# Designing an antibody against a DUF982 protein

The target is a DUF982 domain-containing protein from Phyllobacterium zundukense.

Target sequence: MRNRPFPYVTIMTERVGRMHNVSSVEEAAEWLVMYWPRKHGEKLEAARRACLDCLEGTVTCTAARDAFIDAAKEADIYIRQQKV

Starting antibody Fv, with heavy (H:) and light (L:) chains each numbered sequentially: VH: EVQLVESGGGLVQPGGSLRLSCAASGYTFGNDLINWVRQAPGKGLEWVGWIDAGDGDTTYAADFKRRFTFSLDTSKSTAYLQMNSLRAEDTAVYYCAKSKKYTRFLILPMAVWGQGTLVTVSS VL: DIQLTQSPSSLSASVGDRVTITCSASQDIKQTLNWYQQKPGKAPKVLIYFFDLLQSGVPSRFSGSGSGTDFTLTISSLQPEDFATYYCQQQYKDPWTFGQGTKVEIK

The predicted pose of the binder on its target:
């Protein structure tokens, strides 16, 4: 199984004051499906699709990462991203 | 081009044993779960369990733990289901189905299925 | 074990009808609900995964909605090839479980 790494994106977790660096498309997809704080959102839907499409090889890791960032901002859990 | 083919079904008496095979082709064996799902005639789908083709880890539905065992022959890209102490209620079509596993918790649906093999347990 | 209850168990419909099938889980399964279609004598085919994502090659008349414990499969305009049995399936916790199925028949 290939890991699809990307420059990390820091998000806030449900634990108050806790943060997590998401650094792969696999990890981003897991967060979007299993641990996301909102049930609905336009950016959430787009990010789930982009990340799973990337895992299937039809979308770039950069596109998946950008969609994940947008979803994190929509859910008000975005903190920062790795400078590249 | 990705294919799974079950074989080994047939007629067996109650208390007997049978080994089913699931031969995989068209992809690199070892990056997925091989699920076993059965369907009694006229009934719904029932998940039996899976084996991880990468590390051999297994999970069984509780009803099957004591009588059914999964195994692999990675050199043949084949998974096996050993069924022992068979009962009439085990009569079913047995499918193998492939799930892509990306993380411990991110597992895609069973997207590739074999055609099934019929097991009949009857006197 | 997580029980999935589908409703209805069967229905009769005409080509062109909007069909809705529900799946209720005995506990919160987050987004880990898949929908399968099965025609007689054939293996199941995945339609929808993670409750609302359309599998590649599946027509857009199929859609999924819901979250948590209550999920819905919708066929917006039933076609002749859609007469089949539909199953929901969860993969939140082992053992993975299916709903009992919903048979969609010609009226």
């Amino acid at each position: 199984m290939r890991n699809r790494p990307f420059p990390y994106v820091t998000i806030m977790t449900e634990r108050v004051g806790r943060m997590h660096n998401v650094s792969s498309v696999e990890e981003a997809a897991e967060w979007l499906v299993m641990y996301w704080p909102r049930k609905h959102g336009e950016k959430l839907e787009a990010a789930r699709r982009a990340c799973l499409d990337c895992l299937e090889g039809t979308v770039t890791c950069t596109a998946a990462r950008d969609a994940f960032i947008d979803a994190a901002k929509e859910a008000d859990i975005y903190i920062r991203q790795q400078k590249v | 081009e990705v294919q799974l083919v079950e074989s080994g079904g047939g007629l067996v008496q109650p208390g007997g044993s049978l080994r089913l095979s699931c031969a995989a082709s068209g992809y690199t064996f070892g990056n997925d779960l091989i699920n076993w799902v059965r369907q009694a005639p006229g009934k719904g789908l029932e998940w039996v369990g899976w084996i991880d083709a990468g590390d051999g880890d297994t999970t069984y539905a509780a009803d099957f733990k004591r009588r059914f065992t999964f195994s692999l022959d990675t050199s043949k890209s084949t998974a096996y289901l050993q069924m022992n102490s068979l009962r009439a209620e085990d009569t079913a079509v047995y499918y193998c189905a492939k799930s892509k596993k990306y993380t411990r918790f991110l597992i895609l649906p069973m997207a590739v299925w074999g055609q099934g093999t019929l097991v009949t347990v009857s006197s | 074990d997580i029980q999935l209850t589908q409703s209805p168990s069967s229905l009769s419909a005409s080509v062109g009808d909007r069909v809705t099938i529900t799946c209720s889980a005995s506990q919160d399964i987050k987004q880990t609900l898949n929908w399968y279609q099965q025609k007689p004598g054939k293996a199941p085919k995945v339609l929808i995964y993670f409750f609302d994502l359309l599998q590649s090659g599946v027509p857009s008349r199929f859609s999924g909605s819901g979250s948590g414990t209550d999920f819905t499969l919708t066929i917006s305009s039933l076609q002749p090839e859609d007469f089949a049995t539909y199953y929901c399936q969860q993969q939140y916790k082992d053992p993975w479980t299916f709903g009992q199925g919903t048979k969609v028949e010609i009226k």

All structures and binding outcomes here are computed, and none has been tested experimentally.

## The heavy-chain loop and its light-chain neighbours

Should we expect H:Y102->R, L:D52->I and L:L53->F to boost binding? No, a steep decline is predicted. On the target, whose residues carry no prefix, H:Y102 lies against E26 and L55 and hydrogen-bonds to the L55 backbone. L:D52 forms a salt bridge with R48, and L:L53 rests on R49 and L52. The variant has no reliable pose, so the damage cannot be traced to one substitution.

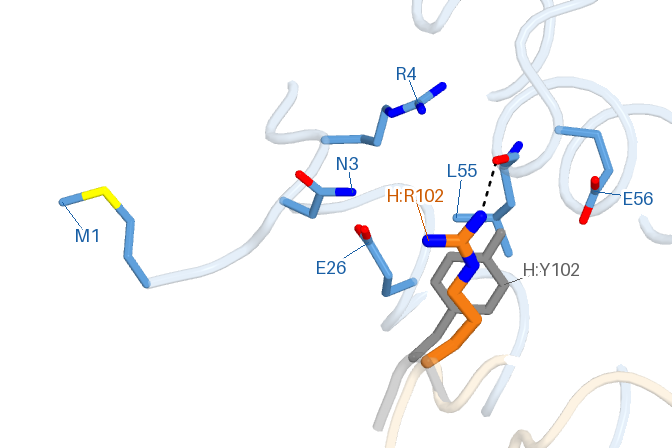
H:Y102->R near target E26, L55 and E56, with the old side chain gray, the new one orange and target residues blue. These views use one predicted model apiece and draw its polar contacts as dashes; the text follows the consensus of the predictions, so the two can differ.

Would a variant with H:T103->R, H:R104->E and L:Q31->M bind more weakly or more strongly than the working design? Probably neither; the predictions are roughly equal. H:R103 turns threonine's hydrogen bond to E30 into a salt bridge and reaches E27, while H:E104 only grazes E30. L:M31 adds contact with K39 but loses glutamine's hydrogen bonds to R48 and the L32 backbone. Gains and losses may cancel, and the starting design stays.

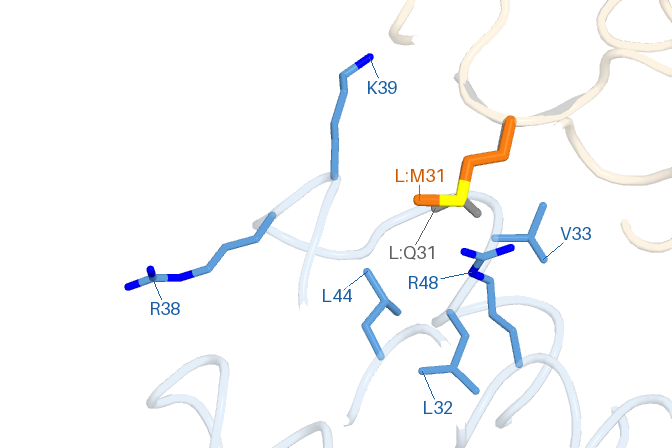
L:Q31->M near target L32, V33, K39 and R48.

Does binding survive H:Y102->K, H:F105->P and H:L106->Y intact? No, it is predicted to weaken sharply. The original CDR-H3 residues cover E26, A29, E30 and L55, and the variant finds no dependable placement. Proline may distort the loop, or tyrosine may crowd the space leucine fills.

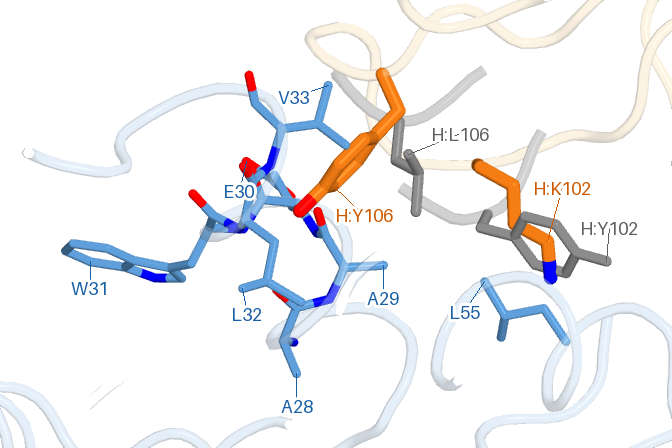
H:L106->Y and H:Y102->K laid onto the earlier pose, near target A29, E30 and L55.

How do H:T103->R and H:F105->N alter recognition of the target? It is predicted to improve, and this becomes the working design. Arginine again lies along E26 and E27 and pairs with E30, suiting this acidic patch. Where phenylalanine simply rested on E30, H:N105 also touches M34 and hydrogen-bonds to Y35 and, through its backbone, to E30. Arginine brought no net gain in its earlier company, so the credit stays with the pair.

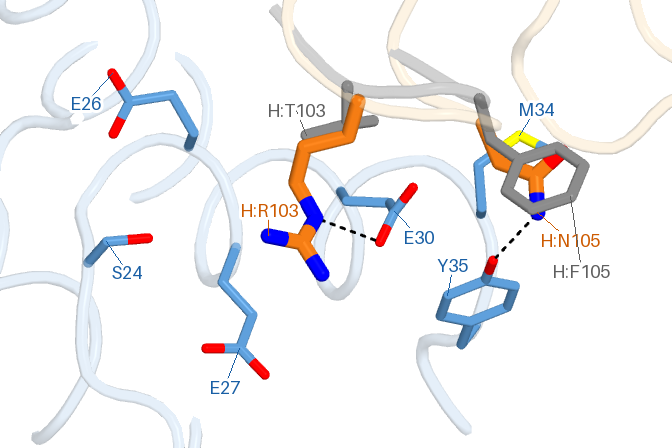
H:T103->R and H:F105->N near target E26, E27, E30, M34 and Y35.

Do H:Y102->S, H:L106->V and L:Y49->I make a weaker binder? Yes, much weaker by prediction, with no trustworthy pose. The smaller heavy-chain residues probably cover less of E26, A29, E30 and L55. In the light-chain framework, isoleucine cannot reproduce the hydrogen bond from L:Y49 to E56.

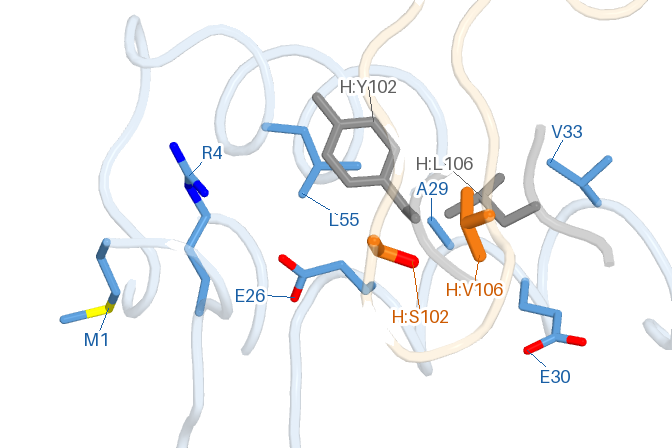
H:L106->V and H:Y102->S near target E26, A29, E30 and L55.

## CDR-L1 and the surrounding loops

Should we expect H:D57->E, L:Q31->F and L:T32->P to strengthen binding? Yes, a gain is predicted, and all three are carried forward. L:F31 gives up glutamine's hydrogen bonds but nestles among V33, K39, L44 and R48, bonding backbone to backbone with V33. The long carbon stems of lysine and arginine can make good partners for an aromatic ring.

L:P32 sits more firmly on M34 than threonine did, and neighbouring L:K30 gains a salt bridge to E14 and contacts with M34 and K39. Position H:57 makes no lasting contact either way. A better-seated CDR-L1 plausibly outweighs the backbone hydrogen bonds lost at H:N105 and L:F50.

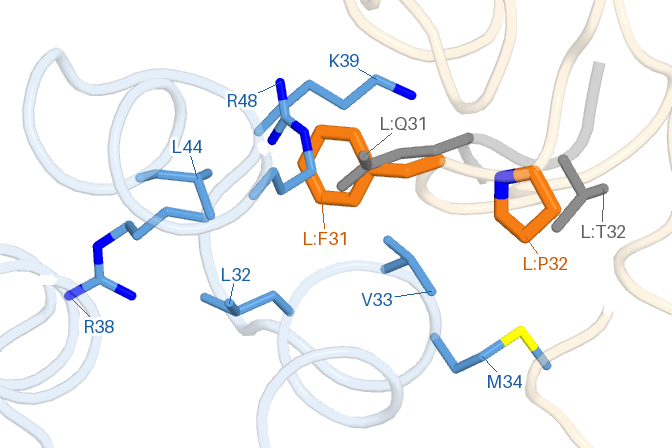
L:Q31->F and L:T32->P near target V33, M34, K39, L44 and R48.

Would H:N31->D, H:Y102->R and L:F50->L leave binding weaker or stronger? Far weaker, the prediction says, and no clear pose emerges. H:N31 has no steady partner, but the rings of H:Y102 and L:F50 cover L55, V33 and L52. Losing that aromatic surface is a likely cause.

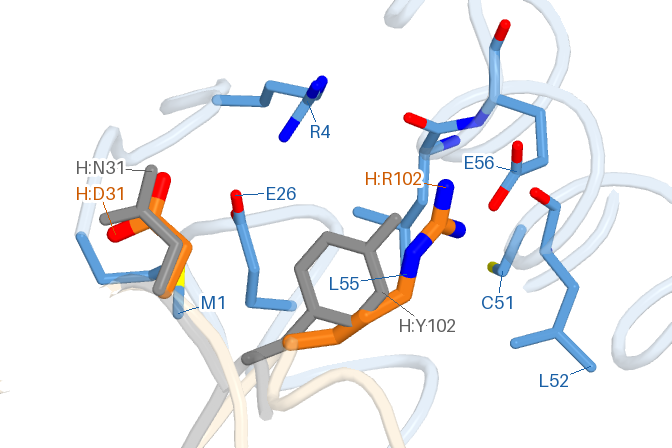
H:Y102->R and H:N31->D laid onto the earlier pose, near target E26, L55 and E56.

Does binding come through H:N105->E and L:D52->G unharmed? No, predicted binding falls steeply. H:E105 keeps the hydrogen bond to Y35 but puts a negative charge beside E30. Glycine removes the salt bridge to R48, and L:K30 loses its hold on E14, M34 and K39. Relieving the like-charge clash between L:D52 and E45 apparently does not compensate.

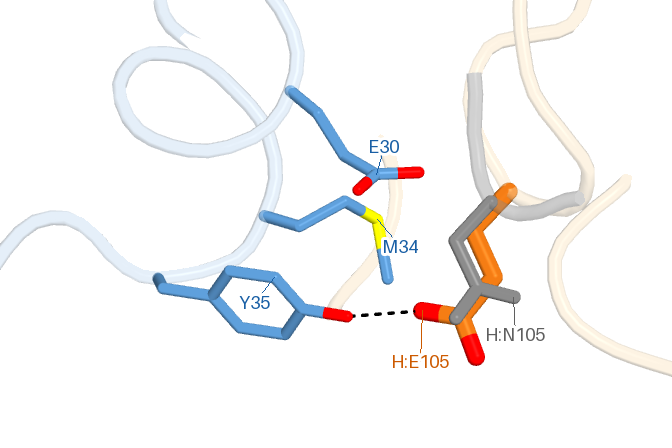
H:N105->E near target E30, M34 and Y35.

What do L:K30->F, L:L54->V and L:Y92->S do to recognition? It is predicted to worsen greatly. Phenylalanine cannot replace lysine's salt bridge to E14 or its hydrogen bond to the W36 backbone, and only brushes the surface. Serine loses tyrosine's contact with M34, while position L:54 skims R49 as before. L:F31 and L:P32 also shed contacts, suggesting that CDR-L1 loosens as a whole.

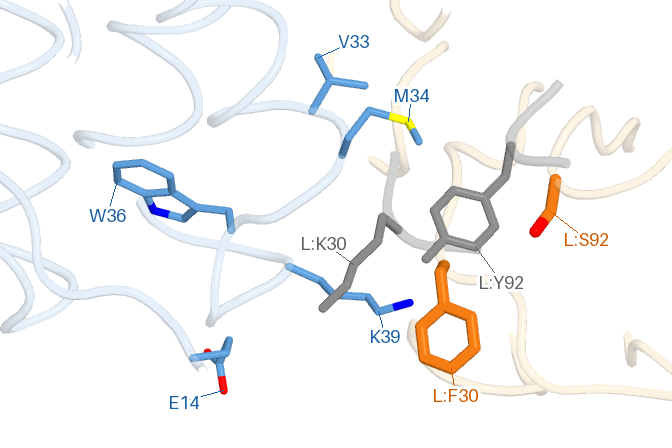
L:K30->F and L:Y92->S near target E14, M34, W36 and K39.

## CDR-H3 and the light-chain contact surface

Do H:K101->F, H:R103->K and L:Y49->L weaken the binder? Yes, by a wide predicted margin. Lysine preserves the E30 salt bridge but misses E27, so charge alone may not replace arginine's reach. Positions H:101 and L:49 have little contact before or after. H:L106 also slips off E30, and L:K30 off E14 and M34, for reasons the local contacts do not reveal.

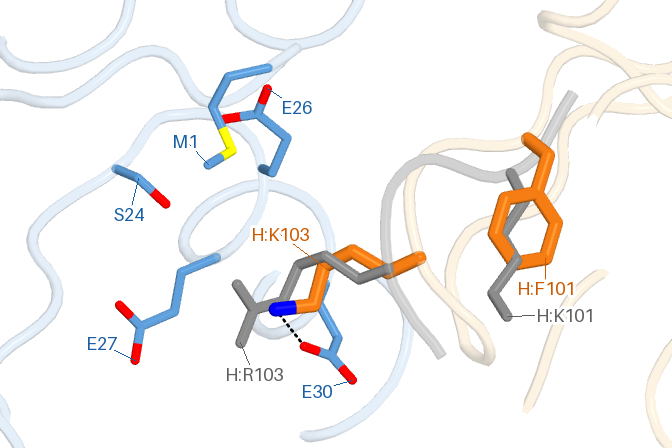
H:R103->K and H:K101->F near target E26, E27 and E30.

Should we expect a boost from H:L106->I, H:L108->V and L:L54->P? No, expect a large drop, with no credible pose. H:L106 fits against E26, A29 and E30, whereas the other two leucines lie at the fringe. Side chains that branch nearer the backbone may fit poorly, or proline may bend CDR-L2.

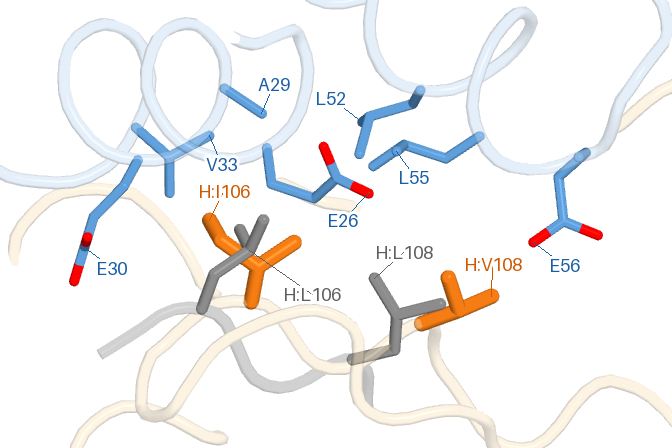
H:L106->I and H:L108->V near target E26, A29, E30, L52 and E56.

Would the variant with L:F31->Y and L:D52->E bind more weakly or more strongly? Much more weakly, according to the prediction. Tyrosine stays on V33 and meets M34, but leaves K39, L44 and R48, perhaps because its hydroxyl does not fit there. The longer glutamate loses the R48 salt bridge while remaining near acidic E45, and L:K30 lets go of E14. Even conservative substitutions can undo a close fit.

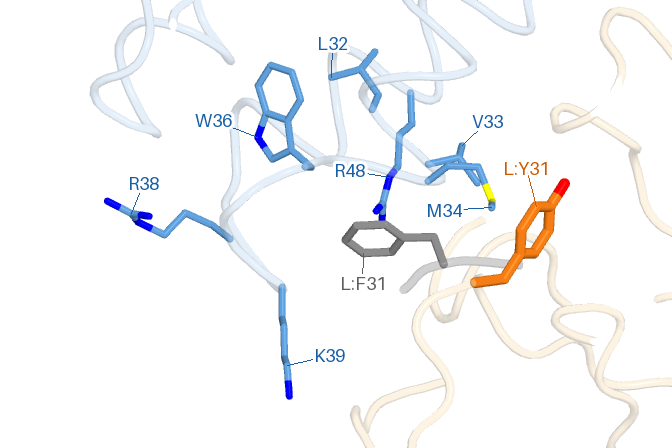
L:F31->Y near target V33, M34, K39 and R48.

Does binding survive L:P32->A and L:F51->A? Yes, and it is predicted to improve, making this the working design. L:A32 only brushes V33 and M34, and L:A51 drops the ring's contact with K39. Across the interface, however, H:Y102 regains its hydrogen bond to the L55 backbone, and H:N105 recovers its E30 backbone-mediated bond and its M34 contact. Trimming the light chain may let CDR-H3 settle closer.

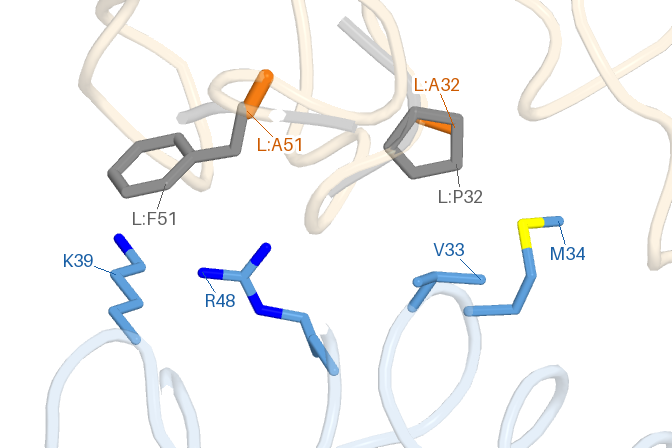
L:P32->A and L:F51->A near target V33, M34 and K39.

How do H:N31->G, H:L106->V and L:Y92->L change recognition? It becomes far worse in the prediction. The shorter valine keeps A29 and E30 but falls short of E26. L:L92 still touches M34, and position H:31 remains out of contact. L:K30 and L:F31 also lose their hydrogen bonds to the W36 and V33 backbones, hinting at a wider shift.

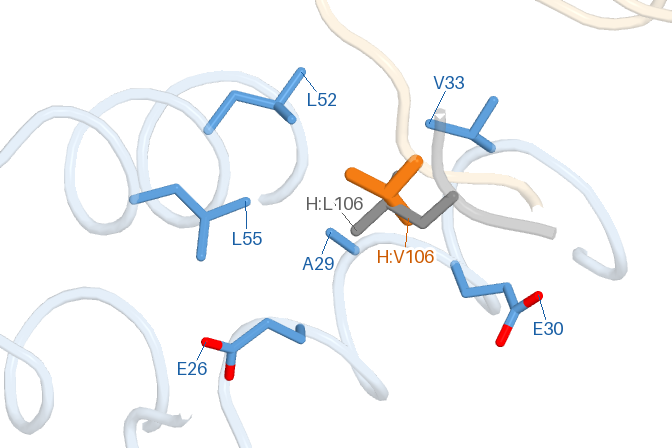
H:L106->V near target E26, A29 and E30.

Do H:N31->D, H:Y102->L and L:A32->N make a weaker binder? Yes, predicted binding is far weaker. Leucine only skims E26 and L55 and lacks the hydroxyl to bond with the L55 backbone, while H:D31 finds no partner. L:N32 hydrogen-bonds to the V33 backbone, but L:F31 loses its own bond there and L:K30 loses W36. The new bond may come at its neighbours' expense.

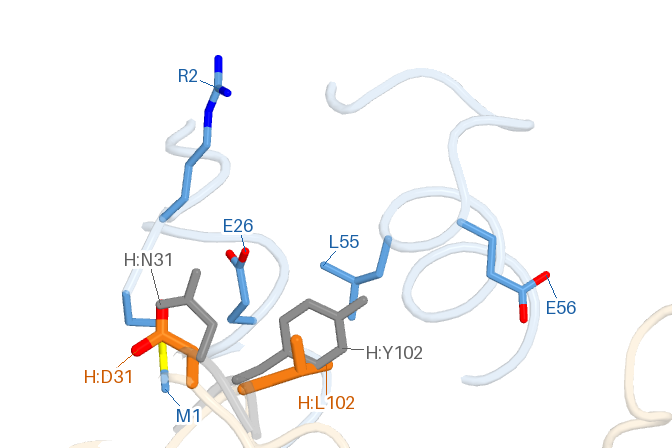
H:Y102->L and H:N31->D near target M1, E26 and L55.

Should we expect H:Y102->D, L:F31->Q and L:L53->Y to improve binding? No, a severe decline is predicted, and the pose is unresolved. Aspartate would bring a negative charge near E26, glutamine removes the ring lying among V33, K39, L44 and R48, and tyrosine may crowd R49 and L52. Any of these could contribute.

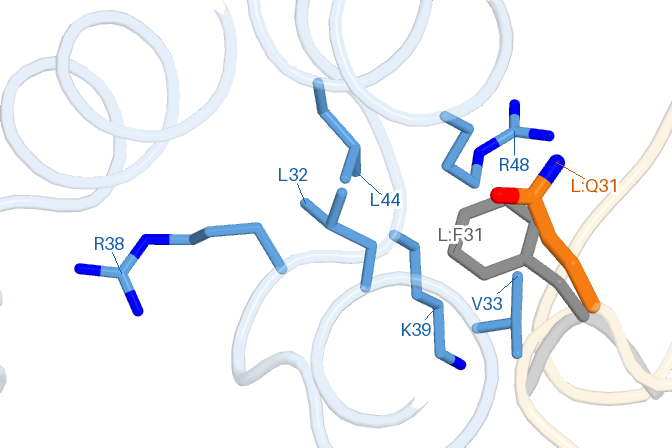
L:F31->Q laid onto the earlier pose, near target V33, K39, L44 and R48.

## What the target asks of a binder

The best design carries H:D57->E, H:T103->R, H:F105->N, L:Q31->F, L:T32->A and L:F51->A. It has a confidently modelled interface and is predicted to bind far better than the starting antibody.

Final sequence: VH: EVQLVESGGGLVQPGGSLRLSCAASGYTFGNDLINWVRQAPGKGLEWVGWIDAGDGETTYAADFKRRFTFSLDTSKSTAYLQMNSLRAEDTAVYYCAKSKKYRRNLILPMAVWGQGTLVTVSS VL: DIQLTQSPSSLSASVGDRVTITCSASQDIKFALNWYQQKPGKAPKVLIYFADLLQSGVPSRFSGSGSGTDFTLTISSLQPEDFATYYCQQQYKDPWTFGQGTKVEIK

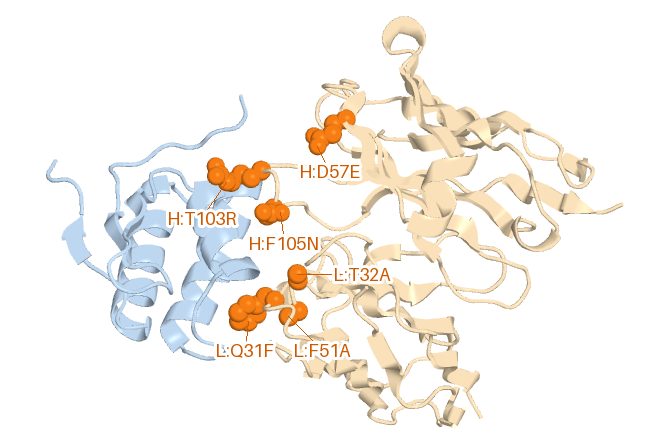
The final complex, with the target pale blue, the binder pale orange and side chains that differ from the start as orange spheres.

Along the target's E26 to Y35 stretch, the predictions favor arginine at H:103 for the acidic patch, neutral polar asparagine at H:105 for Y35, and leucine at H:106 against E26, A29 and E30. They also favor tyrosine at H:102, combining a ring against L55 with a hydrogen bond to its backbone.

On the light chain, they favor phenylalanine at L:31 among V33, K39, L44 and R48, flanked by lysine at L:30 for E14 and a short acid at L:52 for R48. L:F50, L:L53 and L:Y92 cover V33, L52 and M34, while small residues suit L:32 and L:51 together.

The predictions argue against replacing H:Y102 or H:L106, placing an acid at H:105, adding a hydroxyl to L:F31, or disturbing the salt bridges of L:K30 and L:D52. Every step changes several residues at once, so these preferences are inferred from combinations.